A tryptophan on one strand of the target, a hydrolase, is the landmark of this site. The starting 72-residue minibinder sets its third helix against it, while its other helices and loops reach across further parts of the surface.

Target sequence: MTTNISEQFSVTSADAEGRDVLRDLYADWSQIMAATPDLTMRLFRSMFDEWHQPTVEPEGVTYREDAVGGVPGIWCLPEAAATSEVLLYTHGGGFAVGSASSHRKLAAHVAKALGAVSFVVDYRRAPEFQHPAQVEDGVAAFDALVASGIAPHNITTIGDSAGGNLAIAIALALKEQGKRGPGGVVAFSPWLDMENKGETLVTNNDTDALITPELLEGMIAGVLGGIVDPKTPLANPLHADFTGFPRLYVTAGSVESLLDNATRLEDRATAAGVDVTLSIGEGQQHVYPFLAGRSALVAEEFEKLAAWHRK

Starting binder: MSPYAAIYDFLANHSDDDEEVREEDERVREERERFERLAGEWAIAFMPPGMNLPEYLQDLIRNGDGYRYRYR

Co-folded model of the target and the binder:
């Protein structure tokens, strides 16, 4: 007997027993962090490498490790993809955790929905490598795609959380260099504010199972090193000039601490004339697209994203 | 005490003088330099010279030279 995977979820993306598996994962991680005052960076990274667990393995996808512009990563190649359409995926994890391995399933689901391929970038991570190392890696990967025969307008930069920041920062950096940028930018639950001042960090603190002001303060310290001004536009796009920026698609969960990063991004980009779509997932956690293959809400989100992409 | 104090402390106070940290930094740097040497000749490390990227990726899909997972 085969059931549609979405029939196993409630509107809140719960499994067959009514549990929100992403929220449960985040609650478990938060408890581990609270209970482990001597948590090492190695263990911290190992924990986040399991971020893919809520995501159902997509069917009909070929994976290949490679390097693009000197930057290692993973190709996600859906069998029906138009291989001239590339999603350059920069993963979340506060610039310090996460990997192409933790995000390959999510990136592959998006690639399938859009009829494209994706390269998930294993960019240099903090604290070993500080800003702007991540932007440099993203731009190097973008430039290599173009040099290898992909038209810039057929590249979409896309990412979640810190990777959503990076997807935007890549496009901003290309504009500063006088280059043609991506045809579109997609940010899932972007984390943009390096000043750590958003209202929903306070008002949604009780409902976001993972993201706290304290966690972000540590991640800011790691990526900026106490040297980079937290208002620097390529580190904090809420301070950037969005004039001429590509079409922008943004998601955020209504109960996540970083909701205001998405709404503040929309306000700033719209004021600069950018074509912005903002989609807020009711009742959803930080980076709720990780529930791809389990959640009807995420399936609907990816249908909207695909329609946006084809325009 | 913040439940995130250890992570904050590590991220904020990371020192390159720590022997374990230096060894990890060296390993990452060496791996990155290897890929940069490959990319210096080819923009896509495993794409043969003379191919364009869309053709290369289509060959990977058609020939199954990557790996796959199956949902059960």
């Amino acid at each position: 007997m085969t059931t549609n995977i979405s029939e196993q979820f409630s509107v809140t993306s719960a499994d067959a027993e009514g549990r929100d598996v992403l929220r449960d994962l985040y609650a478990d991680w938060s408890q581990i962090m609270a209970a482990t005052p001597d948590l090492t960076m190695r263990l911290f990274r190992s924990m986040f490498d399991e971020w893919h667990q809520p995501t159902v393995e997509p069917e009909g996808v070929t994976y290949r490790e490679d390097a693009v512009g000197g930057v290692p990563g993973i190709w996600c190649l859906p069998e029906a993809a138009a291989t001239s359409e590339v999603l350059l995926y920069t993963h979340g994890g506060g610039f310090a955790v996460g990997s192409a391995s933790s995000h390959r399933k999510l990136a592959a689901h998006v690639a399938k929905a859009l009829g494209a391929v994706s390269f998930v970038v294993d960019y240099r991570r903090a604290p070993e490598f500080q800003h702007p190392a991540q932007v440099e890696d993203g731009v190097a990967a973008f430039d290599a795609l173009v040099a290898s025969g992909i038209a810039p307008h057929n590249i979409t930069t896309i990412g979640d959380s810190a990777g959503g920041n990076l997807a935007i920062a890549i496009a901003l950096a290309l504009k500063e260099q006088g280059k043609r940028g991506p045809g579109g930018v997609v940010a899932f639950s972007p984390w943009l504010d390096m000043e750590n001042k958003g209202e929903t960090l306070v008002t949604n603190n009780d409902t976001d199972a993972l993201i706290t002001p304290e966690l972000l303060e540590g991640m800011i310290a790691g990526v900026l090193g106490g040297i980079v001004d937290p208002k620097t536009p390529l580190a904090n796009p809420l301070h950037a000039d969005f004039t001429g920026f590509p079409r922008l698609y943004v998601t955020a969960g209504s109960v996540e601490s970083l909701l205001d990063n998405a709404t503040r991004l929309e306000d700033r980009a719209t004021a600069a004339g950018v074509d912005v779509t903002l989609s807020i997932g009711e009742g959803q956690q930080h980076v709720y697209p990780f529930l791809a293959g389990r959640s009807a809400l995420v399936a609907e989100e990816f249908e909207k994203l695909a329609a946006w992409h084809r325009k | 005490m913040s439940p995130y104090a250890a992570i904050y402390d590590f991220l904020a106070n990371h020192s390159d003088d720590d022997e374990e940290v230096r060894e990890e930094d060296e390993r990452v740097r060496e791996e990155r330099e290897r890929f940069e040497r490959l990319a210096g000749e080819w923009a896509i490390a495993f794409m043969p010279p003379g191919m364009n990227l869309p053709e290369y990726l289509q060959d990977l899909i058609r020939n199954g030279d990557g790996y796959r997972y199956r949902y059960r």

All structures here, and every gain, loss or tie, are computational estimates rather than measurements. Each variant makes one swap in the parent sequence, meaning the best binder so far, and only an improvement is carried forward.

## L53H

Binder L53, in helix 3, nestles against target W75, S148 and I150 and shares a backbone hydrogen bond with S148. Binding-wise, the L53H variant is predicted to be severely impaired. It has no reliable pose from which to read new contacts. A polar imidazole probably makes a poor substitute for leucine in this largely hydrophobic patch.

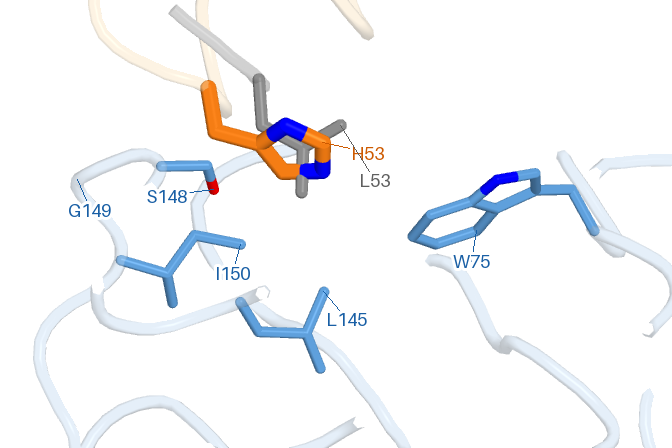
L53H is shown with the old side chain gray, the new one orange, and target W75, L145, S148 and I150 blue. In every panel, a dashed line is a polar contact in that particular model; the text follows the consensus of the predictions, so the two can differ.

## P3S

Binder P3, in the opening loop, rests on target A34. The modelled interface after P3S is plausibly as stable as before. Serine touches target M33 and A34 and hydrogen-bonds to their backbone, a gain perhaps offset by the loss of proline's rigidity.

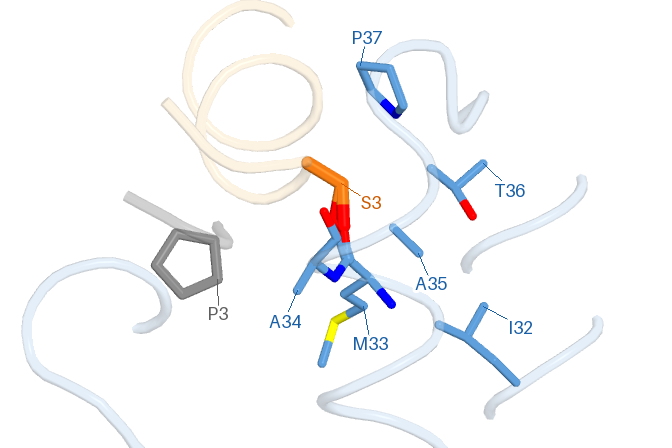
P3S is shown near target M33 and A34, with the old binder overlaid on the new pose.

## R32V

Binder R32, in helix 2, forms a salt bridge with target D137, hydrogen-bonds to the backbone of G70 and lies against the like-charged R124. On the matter of R32V, predicted binding is unaffected. Valine holds no lasting contact, so losing attraction and repulsion together may roughly cancel.

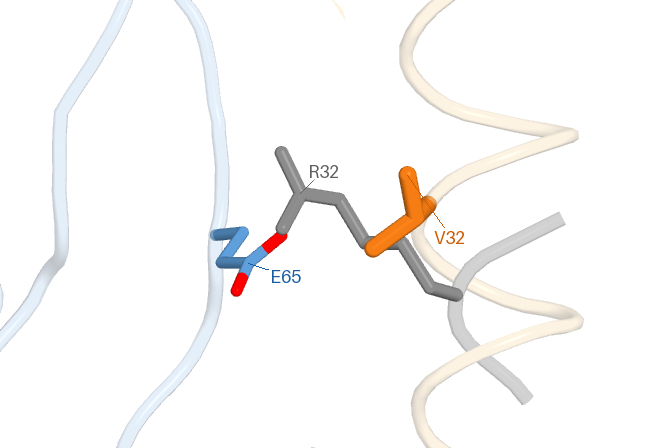
R32V is shown with target E65, the old binder overlaid on the new pose.

## N52T

Binder N52, in the loop just before L53, only grazes target S148. N52T appears beneficial to computed binding and joins the parent sequence. Threonine grazes the same residue, so local contacts do not explain the gain. Farther off, binder I7, Y8 and F10 pick up target L215, A221 and L39 respectively, while binder L11 loses target M41. The branched side chain may restrain the loop and adjust how the binder sits.

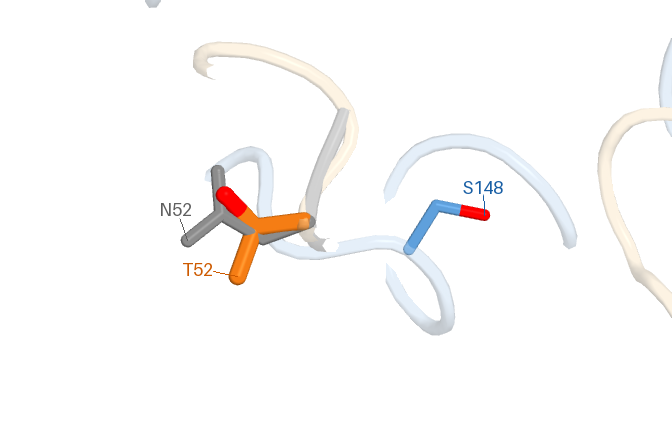
N52T is shown beside target S148.

## A43G

Binder A43, in the central loop, touches target A144 and makes a backbone hydrogen bond with G69. Against the parent sequence, the A43G variant ties on predicted affinity. Glycine keeps the bond and gives up the packing, which suggests that the methyl group adds little, though new helix 2 contacts may compensate.

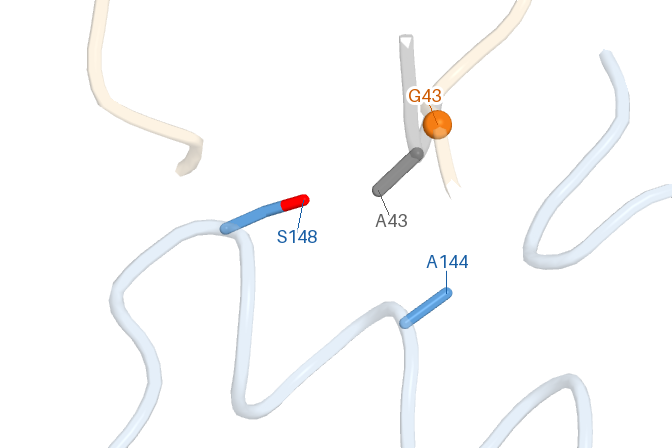
A43G is shown with target A144 and S148.

## L11Y

Binder L11, in helix 1, lies against target P127, G218 and M219. Applied to the parent sequence, L11Y is expected to disfavor binding. Tyrosine reaches target G222 and G225 instead, and binder I7 and F10 both lose target L39. The ring is probably too large for the leucine's place and unsettles its neighbors.

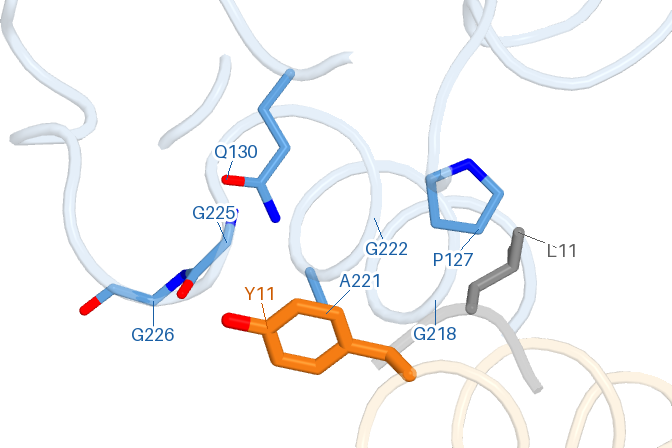
L11Y is shown with target P127, G218, G222 and G225.

## I44Q

Binder I44, in the central loop, sits against target V68 and S148. The I44Q variant is greatly impaired in predicted binding. Glutamine finds no stable partner and the pose moves, with binder I7 losing target L215 and binder Y8 losing target E217 and A221. A long, flexible polar side chain may fail to hold this loop in register.

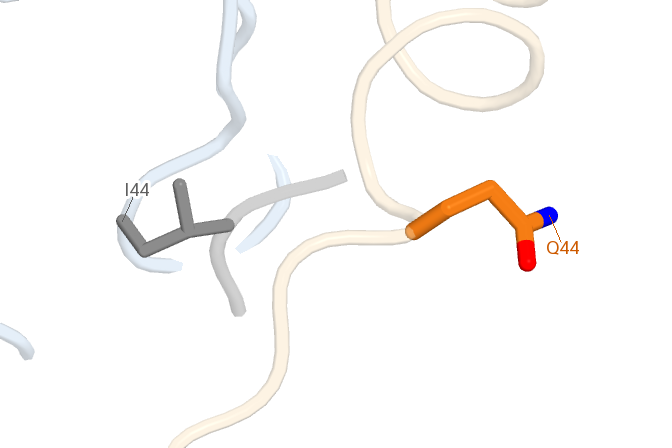
I44Q is shown with the old binder overlaid on the new pose and no target residue close enough to draw.

## Y71F

Binder Y71, in the tail, just brushes target E57. After Y71F, the computed interface is plausibly no more or less stable. Phenylalanine makes no persistent contact, and binder Y4 loses target T212. The hydroxyl seems dispensable at this fringe position.

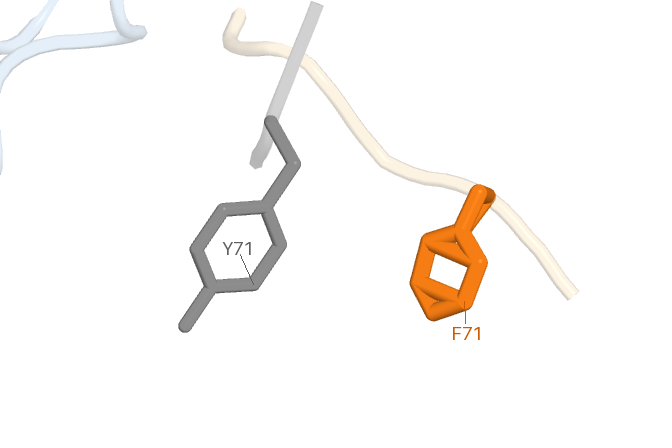
Y71F is shown with the old binder superimposed on the new pose and no target residue within drawing range.

## R68M

Binder R68, also in the tail, leans on target T62. With R68M, modelled binding is essentially unaffected. Methionine does not settle on the target, while binder L57 gains target L77. The arginine's contact is probably worth little.

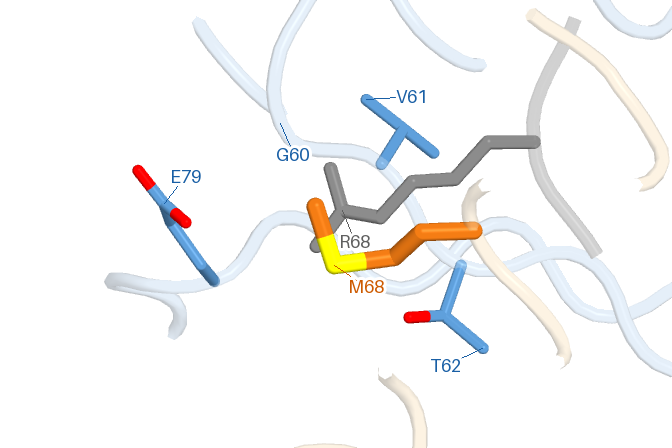
R68M is shown with target G60, V61, T62 and E79.

## D25R

Binder D25, in helix 2, presses against target E128, bringing negative charges together. D25R appears beneficial to predicted binding and enters the parent sequence. Arginine hydrogen-bonds to the backbone of target E128 and lies along E128 and F129. Binder V21 and E24 also reach target E128, and binder L11 regains target M41. Relief of repulsion and the longer side chain's packing probably both contribute.

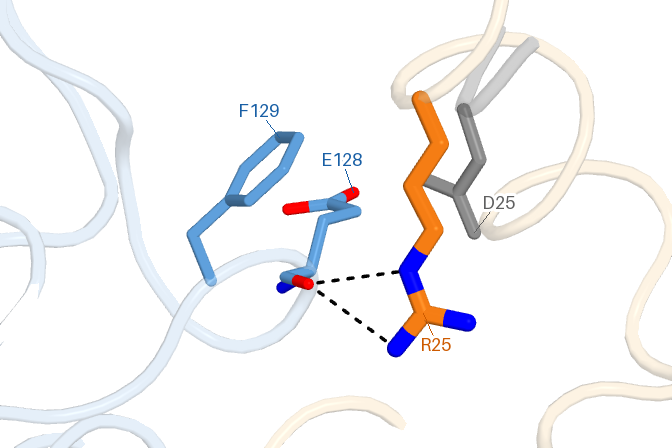
D25R is shown beside target E128 and F129.

## E31F

Binder E31, in helix 2, touches target P72. Against the parent sequence, the E31F variant loses on computed affinity. Phenylalanine covers target A67 and P72, but binder R32 and F35 both lose that proline, and F35 also loses target D66. Although binder R32 gains a hydrogen bond to target G70, the new ring seems to displace better packing than it supplies.

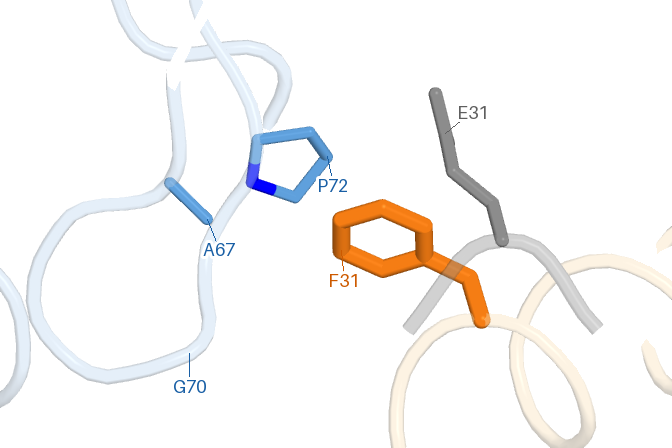
E31F is shown with target A67, G70 and P72.

## H14Y

Binder H14, in the loop after helix 1, rests on target P127 and hydrogen-bonds to its backbone. Applied to the parent sequence, H14Y is predicted to be binding-neutral. Tyrosine preserves both interactions and adds a hydrogen bond to target Q130, which may merely replace one with water.

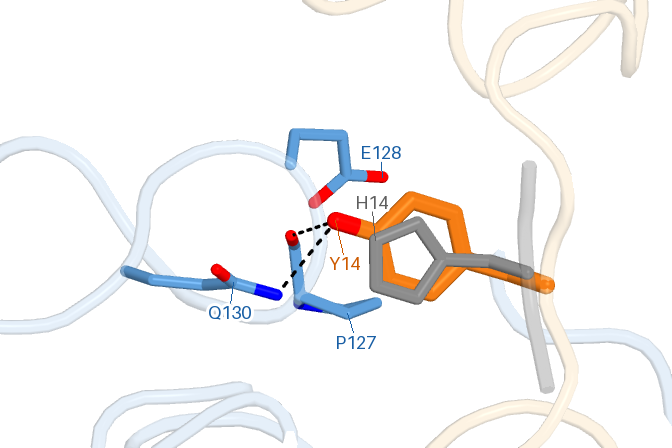
H14Y is shown with target P127, E128 and Q130.

## R68E

Binder R68 now only skims target R64. In terms of expected binding, the R68E variant is unchanged. Glutamate forms no lasting contact, even with that arginine. Since positive, neutral and negative side chains fare alike, this position probably lies outside the working interface.

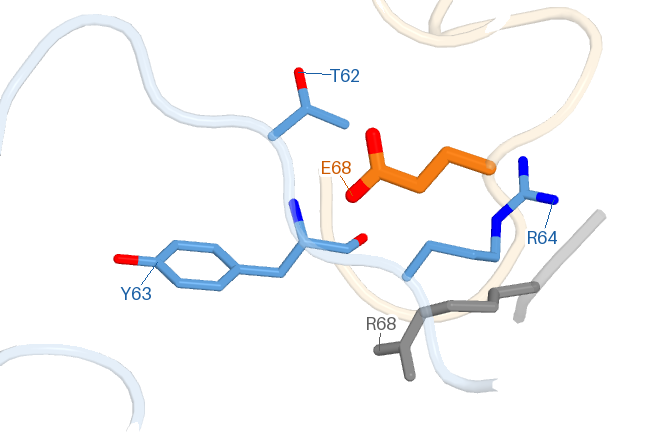
R68E is shown near target T62, Y63 and R64, with the old binder overlaid on the new pose.

## W42S

Binder W42, in the central loop, has no consistent contact with the target. The predicted interface after W42S is plausibly more stable, and the swap passes into the parent sequence. Serine does not engage the target either, so contacts leave the improvement unexplained. Removing a bulky ring might help the adjoining binder residues 43 to 46 adopt their bound shape.

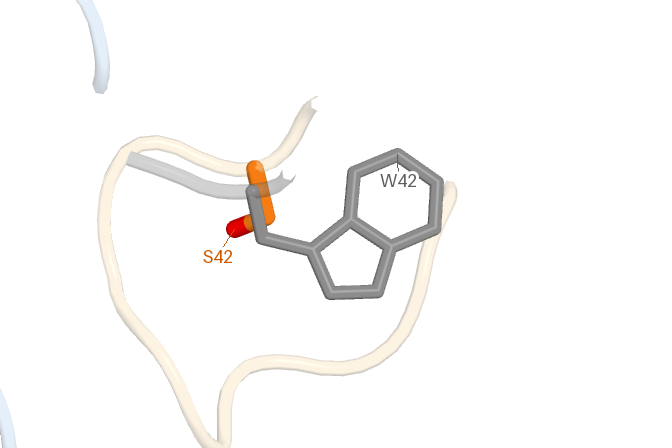
W42S is shown with no target residue near enough to draw.

## R32M

Binder R32 now touches target P72 and the like-charged R124, and still pairs with D137. As for R32M, computed binding stays about level. Methionine keeps the packing against target R124 without the salt bridge, and binder H14 gains target G222. As with valine, lost attraction may be balanced by lost repulsion.

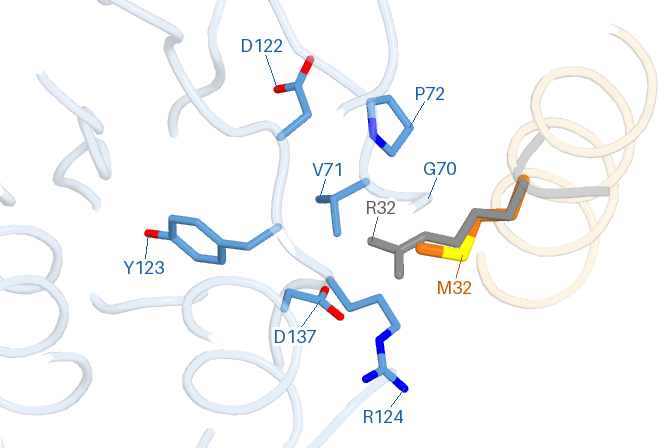
R32M is shown with target P72, R124 and D137.

## I44T

Binder I44 still sits against target V68 and S148. I44T appears inconsequential for predicted binding. Threonine only brushes target D66, A67 and V68, and binder A45, F46 and Y56 shed contacts along that strand. Threonine, like isoleucine and unlike glutamine, branches at the beta carbon, so shape may matter more here than hydrophobicity.

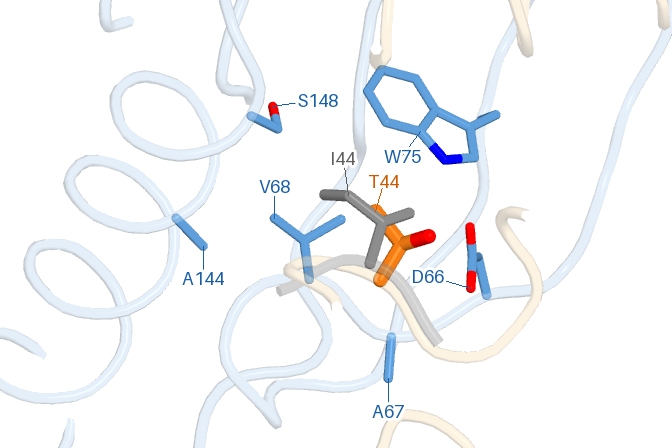
I44T is shown with target D66, A67, V68 and S148.

## Y67D

Binder Y67, in the tail, makes glancing contact with target T62, Y63 and R64. The Y67D variant ties with the parent sequence on modelled affinity. Aspartate has no regular partner, and binder Y56 loses its hydrogen bond to target D66. Neither that bond nor the ring at position 67 seems essential.

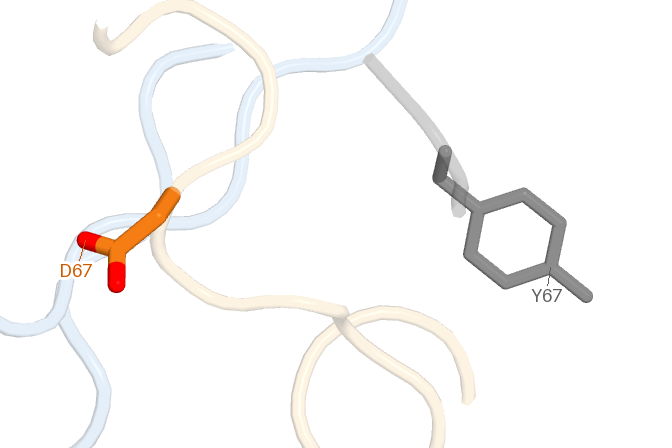
Y67D is shown with the old binder overlaid on the new pose and no target residue close enough to appear.

## What the predictions favor

The best design carries N52T, D25R and W42S, and its predicted binding is far better than that of the start.

Final binder: MSPYAAIYDFLANHSDDDEEVREERERVREERERFERLAGESAIAFMPPGMTLPEYLQDLIRNGDGYRYRYR

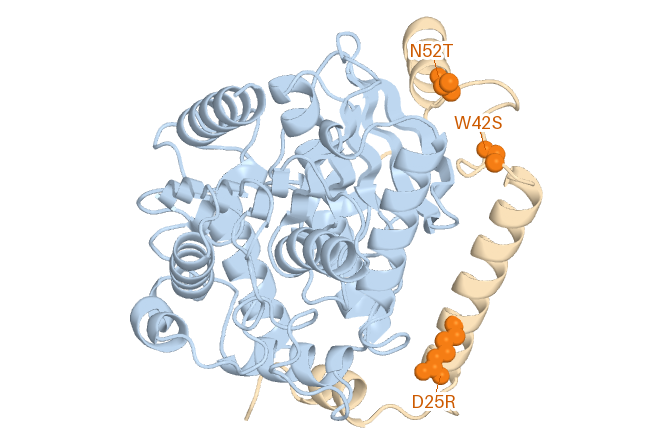
The whole final complex is shown with the target pale blue, the binder pale orange, and the side chains from D25R, W42S and N52T as orange spheres.

The predictions favor aliphatic side chains around target W75. Binder L53 fits among target W75, L145, S148 and I150, and histidine there is very costly. Binder L57, L60 and I61 extend this face, though no variant tests them. The central loop attaches through backbone hydrogen bonds to target D66, A67 and G69, and seems to need a beta-branched residue at binder position 44, where isoleucine or threonine serves and glutamine does not. Serine at binder 42 and threonine at 52 are preferred despite little or no contact, possibly through loop shape.

Helix 1 does better with leucine than with bulky tyrosine at position 11, facing target G218 and M219. Helix 2 does better with arginine than aspartate at position 25, opposite target E128 and F129. Binder positions 3, 14, 32, 43, 67, 68 and 71 tolerate the swaps tried, and added hydrogen bonds at 3 and 14 bring no clear predicted gain. Overall, the predictions favor keeping the leucines at 11 and 53 and the branch at 44, while avoiding an acid at 25 or a ring at 31 that competes with binder F35 for target P72.